Q: How can a binder cover a patch of hydrophobic side chains while also satisfying the polar backbone groups around it? That is the problem at this site on the PRC barrel domain of ribosome maturation factor RimM from Nostoc punctiforme.

The target sequence is: EDEYHVLDLIGLEVFMQASGELVGTVVDIIPAGNDLLEVKLHPSFTTDKKQKTVLIPFVEAIAPVVDLKSNRIEITPPPGL

The starting nanobody is: QVQLQESGGGLVQPGGSLRLSCAASGFSVLVWLMSWVRQAPGEGREWVSSILWSDGGTYYDDSVKGRFTIARDNVKNTLYLLMDSLKSDDTAVYYCTTLAAPRGTKDFLQVWGQGTQVTVSS

In silico complex, binder last:
Amino acid sequence: EDEYHVLDLIGLEVFMQASGELVGTVVDIIPAGNDLLEVKLHPSFTTDKKQKTVLIPFVEAIAPVVDLKSNRIEITPPPGL
Amino acid sequence: QVQLQESGGGLVQPGGSLRLSCAASGFSVLVWLMSWVRQAPGEGREWVSSILWSDGGTYYDDSVKGRFTIARDNVKNTLYLLMDSLKSDDTAVYYCTTLAAPRGTKDFLQVWGQGTQVTVSS
Repeated sequence: EDEYHVLDLIGLEVFMQASGELVGTVVDIIPAGNDLLEVKLHPSFTTDKKQKTVLIPFVEAIAPVVDLKSNRIEITPPPGL
Repeated sequence: QVQLQESGGGLVQPGGSLRLSCAASGFSVLVWLMSWVRQAPGEGREWVSSILWSDGGTYYDDSVKGRFTIARDNVKNTLYLLMDSLKSDDTAVYYCTTLAAPRGTKDFLQVWGQGTQVTVSS
């Protein structure tokens, strides 16, 4: 588990680790044991204007990098995503 | 289009076991992960478990670790949650969800099932 306060995560930009592409921004945290990140998707990752956010488990294997100084989280979707 | 349908919920005594199933149809997408998420009345959604599609790696919330097992059957396109040693705190609606991209798109899509009720009561 991370040592970060949950409020420090709101506003962080979320990037694909492999490609460096900006996926979205954390807009909320759903706390319950391990947190869920609510990420507002960048327009390049959705053509459906009705789907604006996704819930990503805040687990080291899924979101291994948190860099508060750079305002950044990295996630690990497989290539082709 | 991808559709998810959960089943296998019910009423069970403390210490009991259930197996939840999540049947996927239209599942010709590039999947990152599938998860179980639960919600008790008046509570927020709580992550339970995930499986990464590429390598089959499994991850669990600490509250269920050792009691629940997430599994998949790629032939049937079905996700399972095997629940043992159930407690009253496990009472919730259990949803399966997938994070994926439809082929030929860059869309980052989250699809949810309708949920199945699990009630643990003496």

A: We can compare variants, each built on the best design so far, called the reference. All structures and outcomes here are model predictions, not experimental results.

Q: What happens with arginine in place of Tyr59, in the binder's CDR2?

A: It gives a large predicted loss. Tyrosine rests against target Val59 and Ala61, and a charge probably suits that nonpolar spot poorly. The mutant has no reliable pose in which to check this.

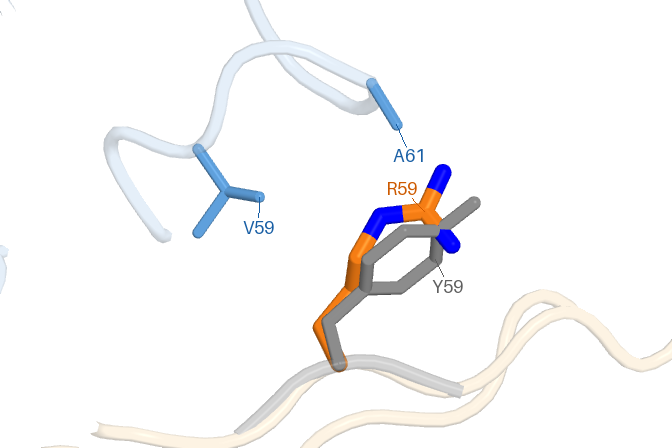
Arginine in place of Tyr59, overlaid on the reference pose, with the old side chain gray, the new one orange, and target Val59 and Ala61 blue. Dashes in these pictures mark polar contacts in a single prediction; a bond that most other predictions lack is treated as absent in the text.

Q: And leucine in place of Phe108, in CDR3?

A: That is a predicted gain, and it becomes the reference. Leucine keeps the contact with target Leu41 and the backbone hydrogen bond with Phe45, but gives up Val23 and Ile75. Binder Leu30 and Trp32 leave target Leu81, with Leu30 reaching Pro78 instead. These contacts do not readily explain the improvement.

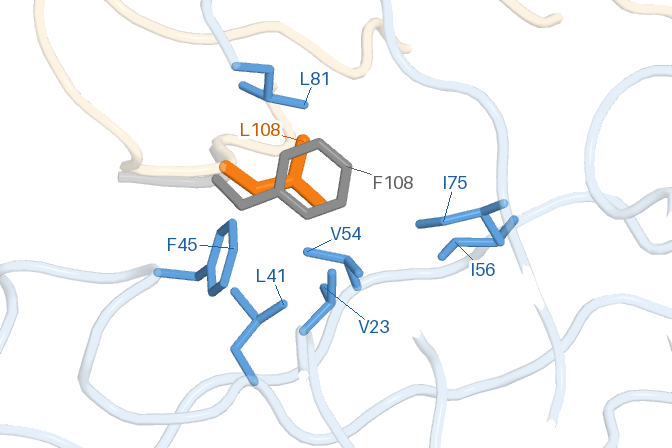
Leucine in place of Phe108, among target Val23, Leu41, Phe45 and Ile75.

Q: What about isoleucine in place of Tyr59, with serine in place of Asp107 in CDR3?

A: The prediction is essentially unchanged, so the reference stays. Isoleucine touches target Val59 and Ile62 as well as Ala61, while serine loses aspartate's hydrogen bonds to target Thr47 and only grazes that loop. The effects may offset each other.

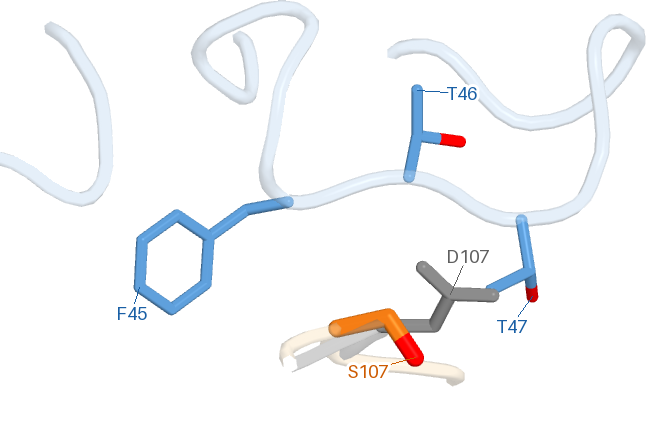
Serine in place of Asp107, beside target Phe45, Thr46 and Thr47.

Q: Suppose CDR3 has serine in place of Leu108 and methionine in place of Gln110?

A: A large loss is predicted, with no dependable pose. In the reference, leucine meets target Leu41 and glutamine hydrogen-bonds to the backbone of target Leu55. Serine offers little hydrophobic surface and methionine lacks the amide, so either could be responsible.

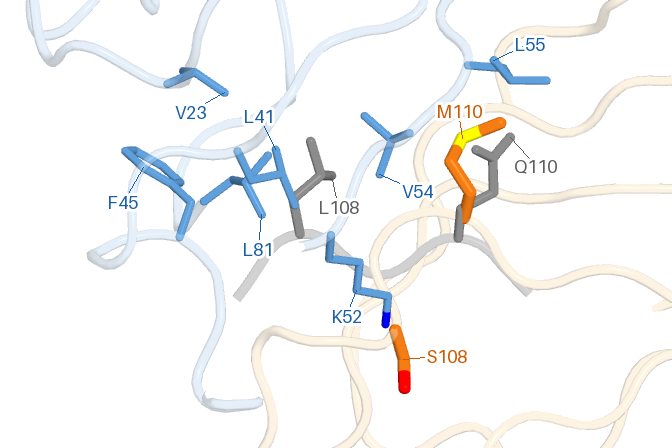
Serine in place of Leu108 and methionine in place of Gln110, overlaid on the reference pose near target Leu41, Val54 and Leu55.

Q: How about phenylalanine in place of Trp32 in CDR1, with tryptophan in place of Leu109 in CDR3?

A: This design suffers a large predicted loss, and its placement is uncertain. Binder Trp32 lies against target Ile56, Ile62 and Ile75 through Pro78, and hydrogen-bonds to the Thr76 backbone. Phenylalanine is smaller and lacks the ring NH. Binder Leu109 has no consistent target contact, but added bulk there might also matter.

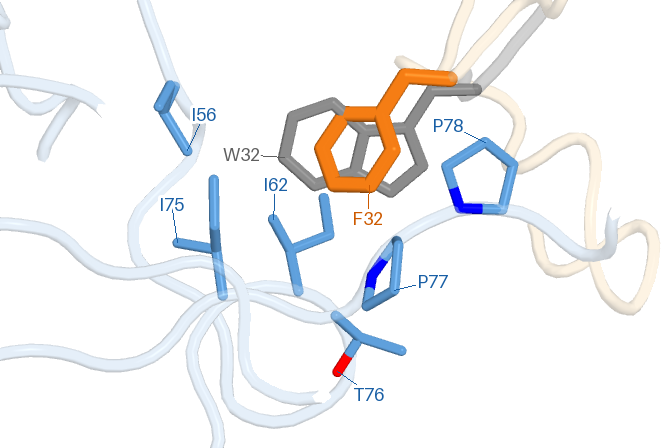
Phenylalanine in place of Trp32, among target Ile56, Ile62 and Ile75 through Pro78.

Q: What do phenylalanine in place of Ala101 and tryptophan in place of Asp107 do in CDR3?

A: Together they bring a predicted gain, and both enter the reference. Alanine touches only target Leu81, whereas phenylalanine adds Met16 and Pro77. Tryptophan gives up the hydrogen bonds to target Thr47 but covers Phe45 as well as Thr46 and Thr47. Burying more surface plausibly helps, though neither mutation can be credited alone.

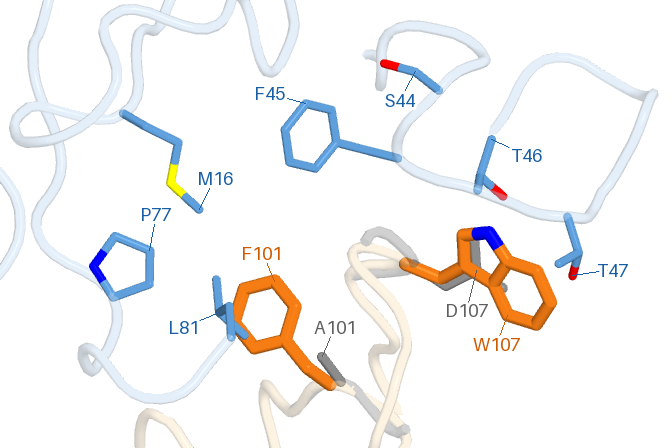
Phenylalanine in place of Ala101 and tryptophan in place of Asp107, with target Met16, Phe45, Thr47, Pro77 and Leu81.

Q: And methionine in place of Trp32, with asparagine in place of Lys106 in CDR3?

A: The result is a large predicted loss, without a trustworthy pose. Methionine lacks tryptophan's broad ring and hydrogen-bond donor, and neutral asparagine cannot reproduce lysine's salt bridge to target Glu21. Both may contribute.

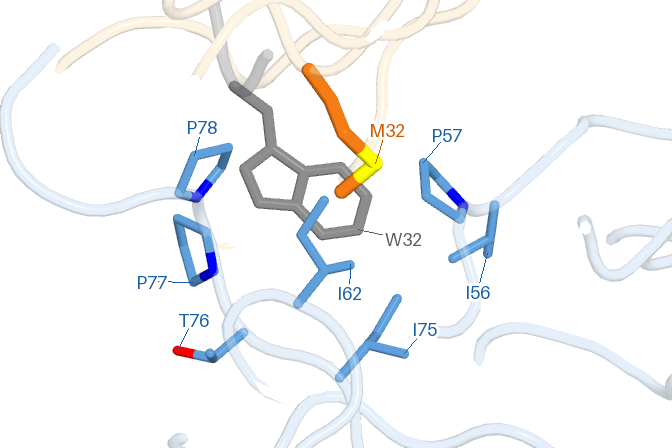
Methionine in place of Trp32, near target Ile56, Ile62, Ile75 and Thr76.

Q: What does isoleucine in place of Trp32 do by itself?

A: That one mutation causes a large predicted loss, and the model cannot settle on a pose. Hydrophobicity alone seems insufficient here. The target's isoleucines and prolines probably favor the flat indole ring, which also supplies the bond to Thr76.

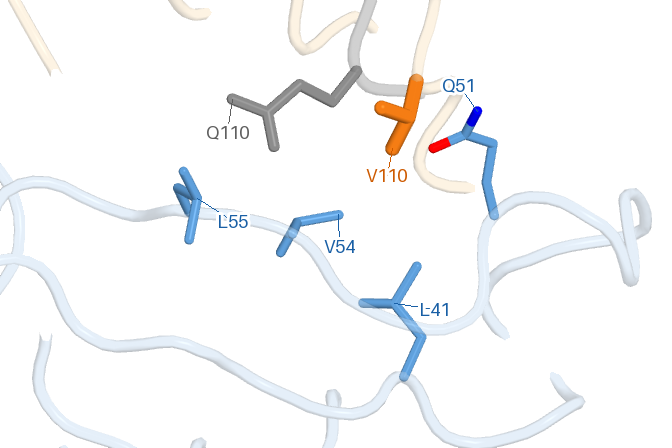
Valine in place of Gln110, near target Leu41, Gln51, Val54 and Leu55.Q: Just before that design comes one with histidine in place of Leu30 in CDR1 and valine in place of Gln110. How does it fare?

A: Against the same reference it shows a large predicted loss, with no reliable pose. Histidine may disturb leucine's contacts with target Pro78 and Leu81, and valine's side chain cannot hydrogen-bond to target Leu55. Unlike the lone isoleucine in place of Trp32, this pair leaves the cause ambiguous.

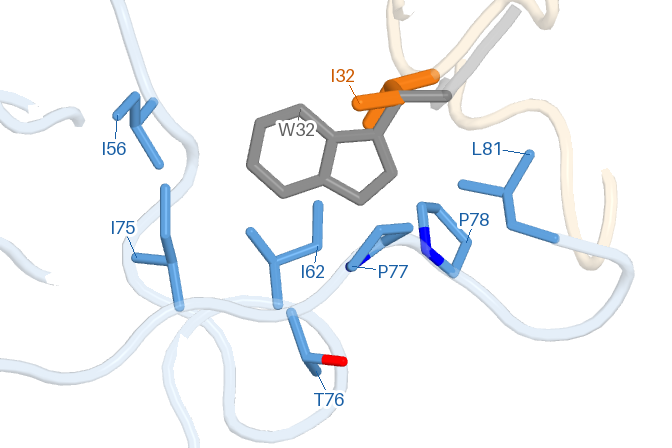
Isoleucine in place of Trp32, near target Ile56, Ile62, Thr76 and Pro78.

Q: What about proline in place of Trp32 and valine in place of Leu108?

A: The predicted loss is large and the pose unresolved. Proline removes the indole and constrains the loop, while the shorter valine may struggle to reach target Leu41.

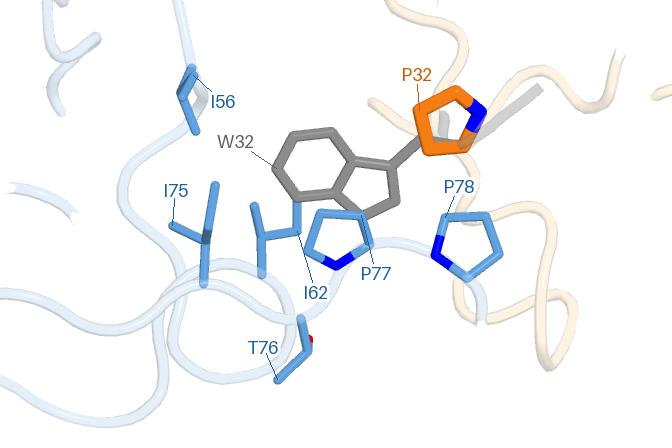
Proline in place of Trp32, overlaid on the reference pose near target Ile56, Ile62 and Thr76.

Q: Suppose tyrosine goes in place of Leu33 in CDR1, with asparagine in place of Lys106?

A: They produce a large predicted loss. Tyrosine keeps target Pro57 and bonds to the Leu55 backbone, but leaves Ile62. Asparagine loses the salt bridge to target Glu21, and binder Trp32 and Trp47 lose target Ile56 and Pro57, respectively. The new bond apparently does not compensate.

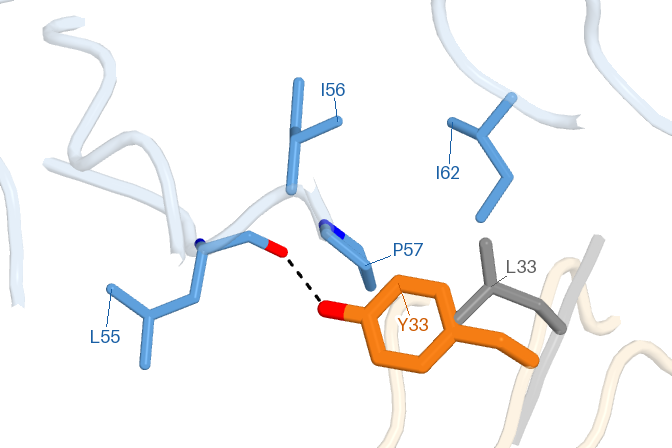
Tyrosine in place of Leu33, beside target Leu55, Ile56, Pro57 and Ile62.

Q: And aspartate in place of Leu99, with tryptophan in place of Phe101, both in CDR3?

A: A large loss is predicted, and the binder cannot be placed with confidence. Leucine covers target Val54 and Ile56, where burying a charge is likely costly. Tryptophan might also crowd the space near target Pro77 and Leu81.

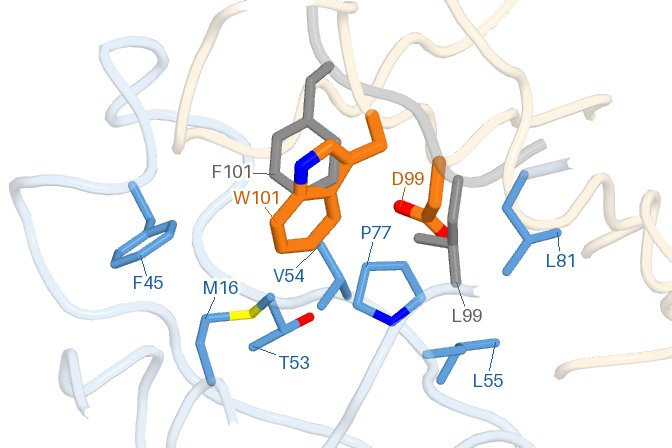
Aspartate in place of Leu99 and tryptophan in place of Phe101, with target Met16, Val54, Pro77 and Leu81.

Q: How does leucine in place of Gln110 fare?

A: It is a predicted loss. Leucine still touches target Val54, and its backbone bonds to Gln51, but both the packing and the hydrogen bond with Leu55 disappear. That suggests glutamine's amide is useful along this strand.

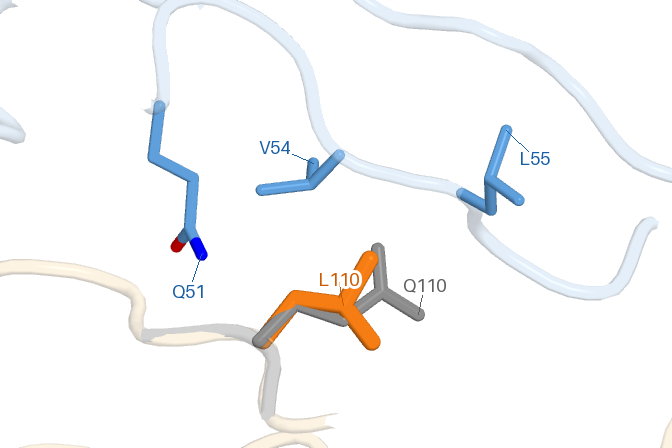
Leucine in place of Gln110, beside target Gln51, Val54 and Leu55.

Q: What if tyrosine in place of Leu33 comes with threonine in place of Ser50, in CDR2?

A: This pair gives a large predicted loss. Threonine, like serine, only brushes target Pro57. Tyrosine again bonds to target Leu55, while binder framework residues Glu46 and Trp47 lose target Ala32 and Pro57. Both Tyr33 designs share that shift, hinting that the ring displaces its neighbors, though neither isolates it.

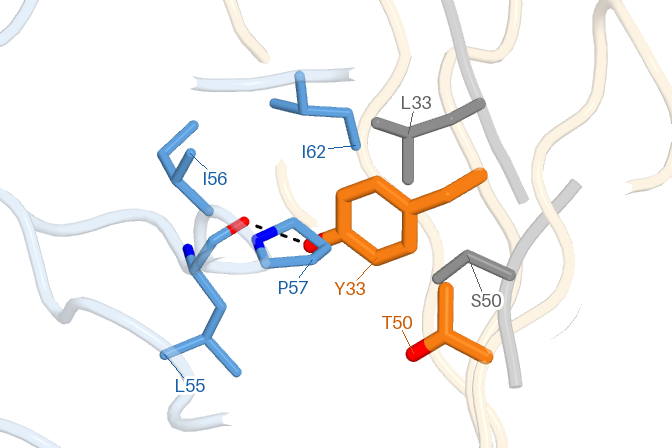
Tyrosine in place of Leu33 and threonine in place of Ser50, near target Leu55, Pro57 and Ile62.

Q: And arginine in place of Leu30?

A: A predicted gain makes this the reference. Leucine simply rests on target Pro78 and Leu81, whereas arginine keeps Leu81 and hydrogen-bonds to the backbone of Pro78, Pro79 and Gly80. Its guanidinium group probably suits that loop's carbonyl oxygens. Binder Phe101 also shifts from target Leu81 to Pro78.

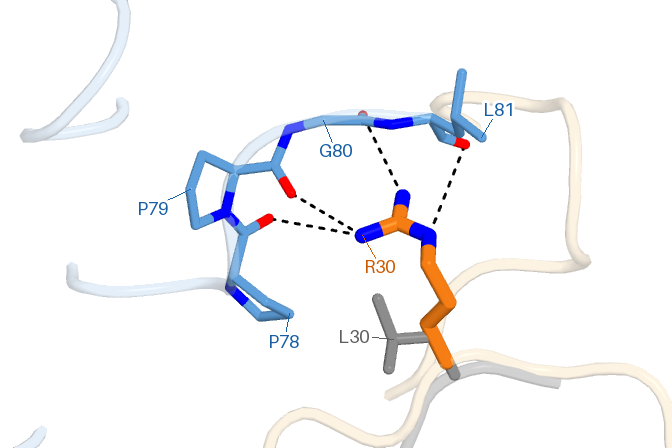
Arginine in place of Leu30, beside target Pro78, Pro79, Gly80 and Leu81.

Q: What about isoleucine in place of Trp32 with tyrosine in place of Leu99?

A: The outcome is a large predicted loss, with no credible pose. The isoleucine mutation is damaging alone, so little can be inferred about tyrosine's fit against target Val54 and Ile56.

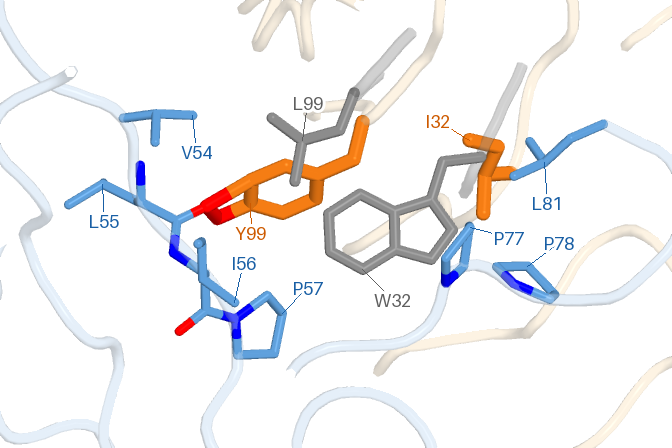
Isoleucine in place of Trp32 and tyrosine in place of Leu99, with target Val54, Ile56, Pro77 and Pro78.

Q: Which design is best overall?

A: The one carrying Arg30, Phe101, Trp107 and Leu108. It shows a large predicted gain over the start and a confidently modelled interface.

Its sequence is: QVQLQESGGGLVQPGGSLRLSCAASGFSVRVWLMSWVRQAPGEGREWVSSILWSDGGTYYDDSVKGRFTIARDNVKNTLYLLMDSLKSDDTAVYYCTTLAFPRGTKWLLQVWGQGTQVTVSS

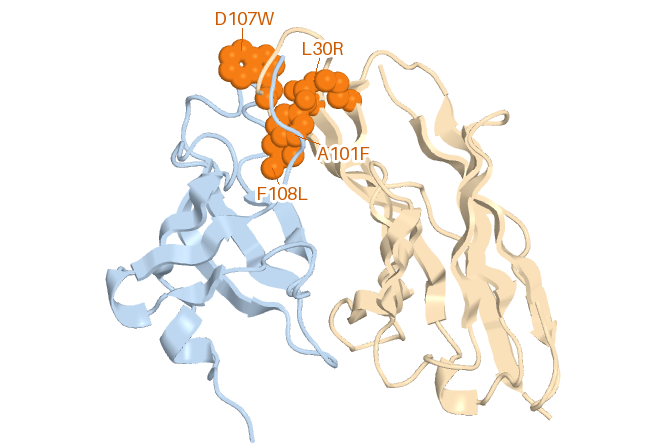
The final complex, with the target pale blue, the binder pale orange, and side chains that differ from the start as orange spheres.

Q: So what does this target want from a binder?

A: The predictions favor hydrophobic coverage combined with hydrogen bonds to the target's backbone. Binder Trp32 supplies both, Gln110 bonds to the target's Leu55 strand, and Arg30 engages the target's Pro78 to Gly80 loop. Around them, the preferred binder has leucines at 33, 99 and 108, the aromatic pair Phe101 and Trp107, a largely nonpolar side chain at 59, and Lys106 facing target Glu21.

They disfavor replacing Trp32, removing the amide at 110, or putting arginine at 59. Less certainly, because the mutations come in pairs, they also argue against tyrosine at 33, a charge at 99, asparagine at 106 and side chains smaller than leucine at 108.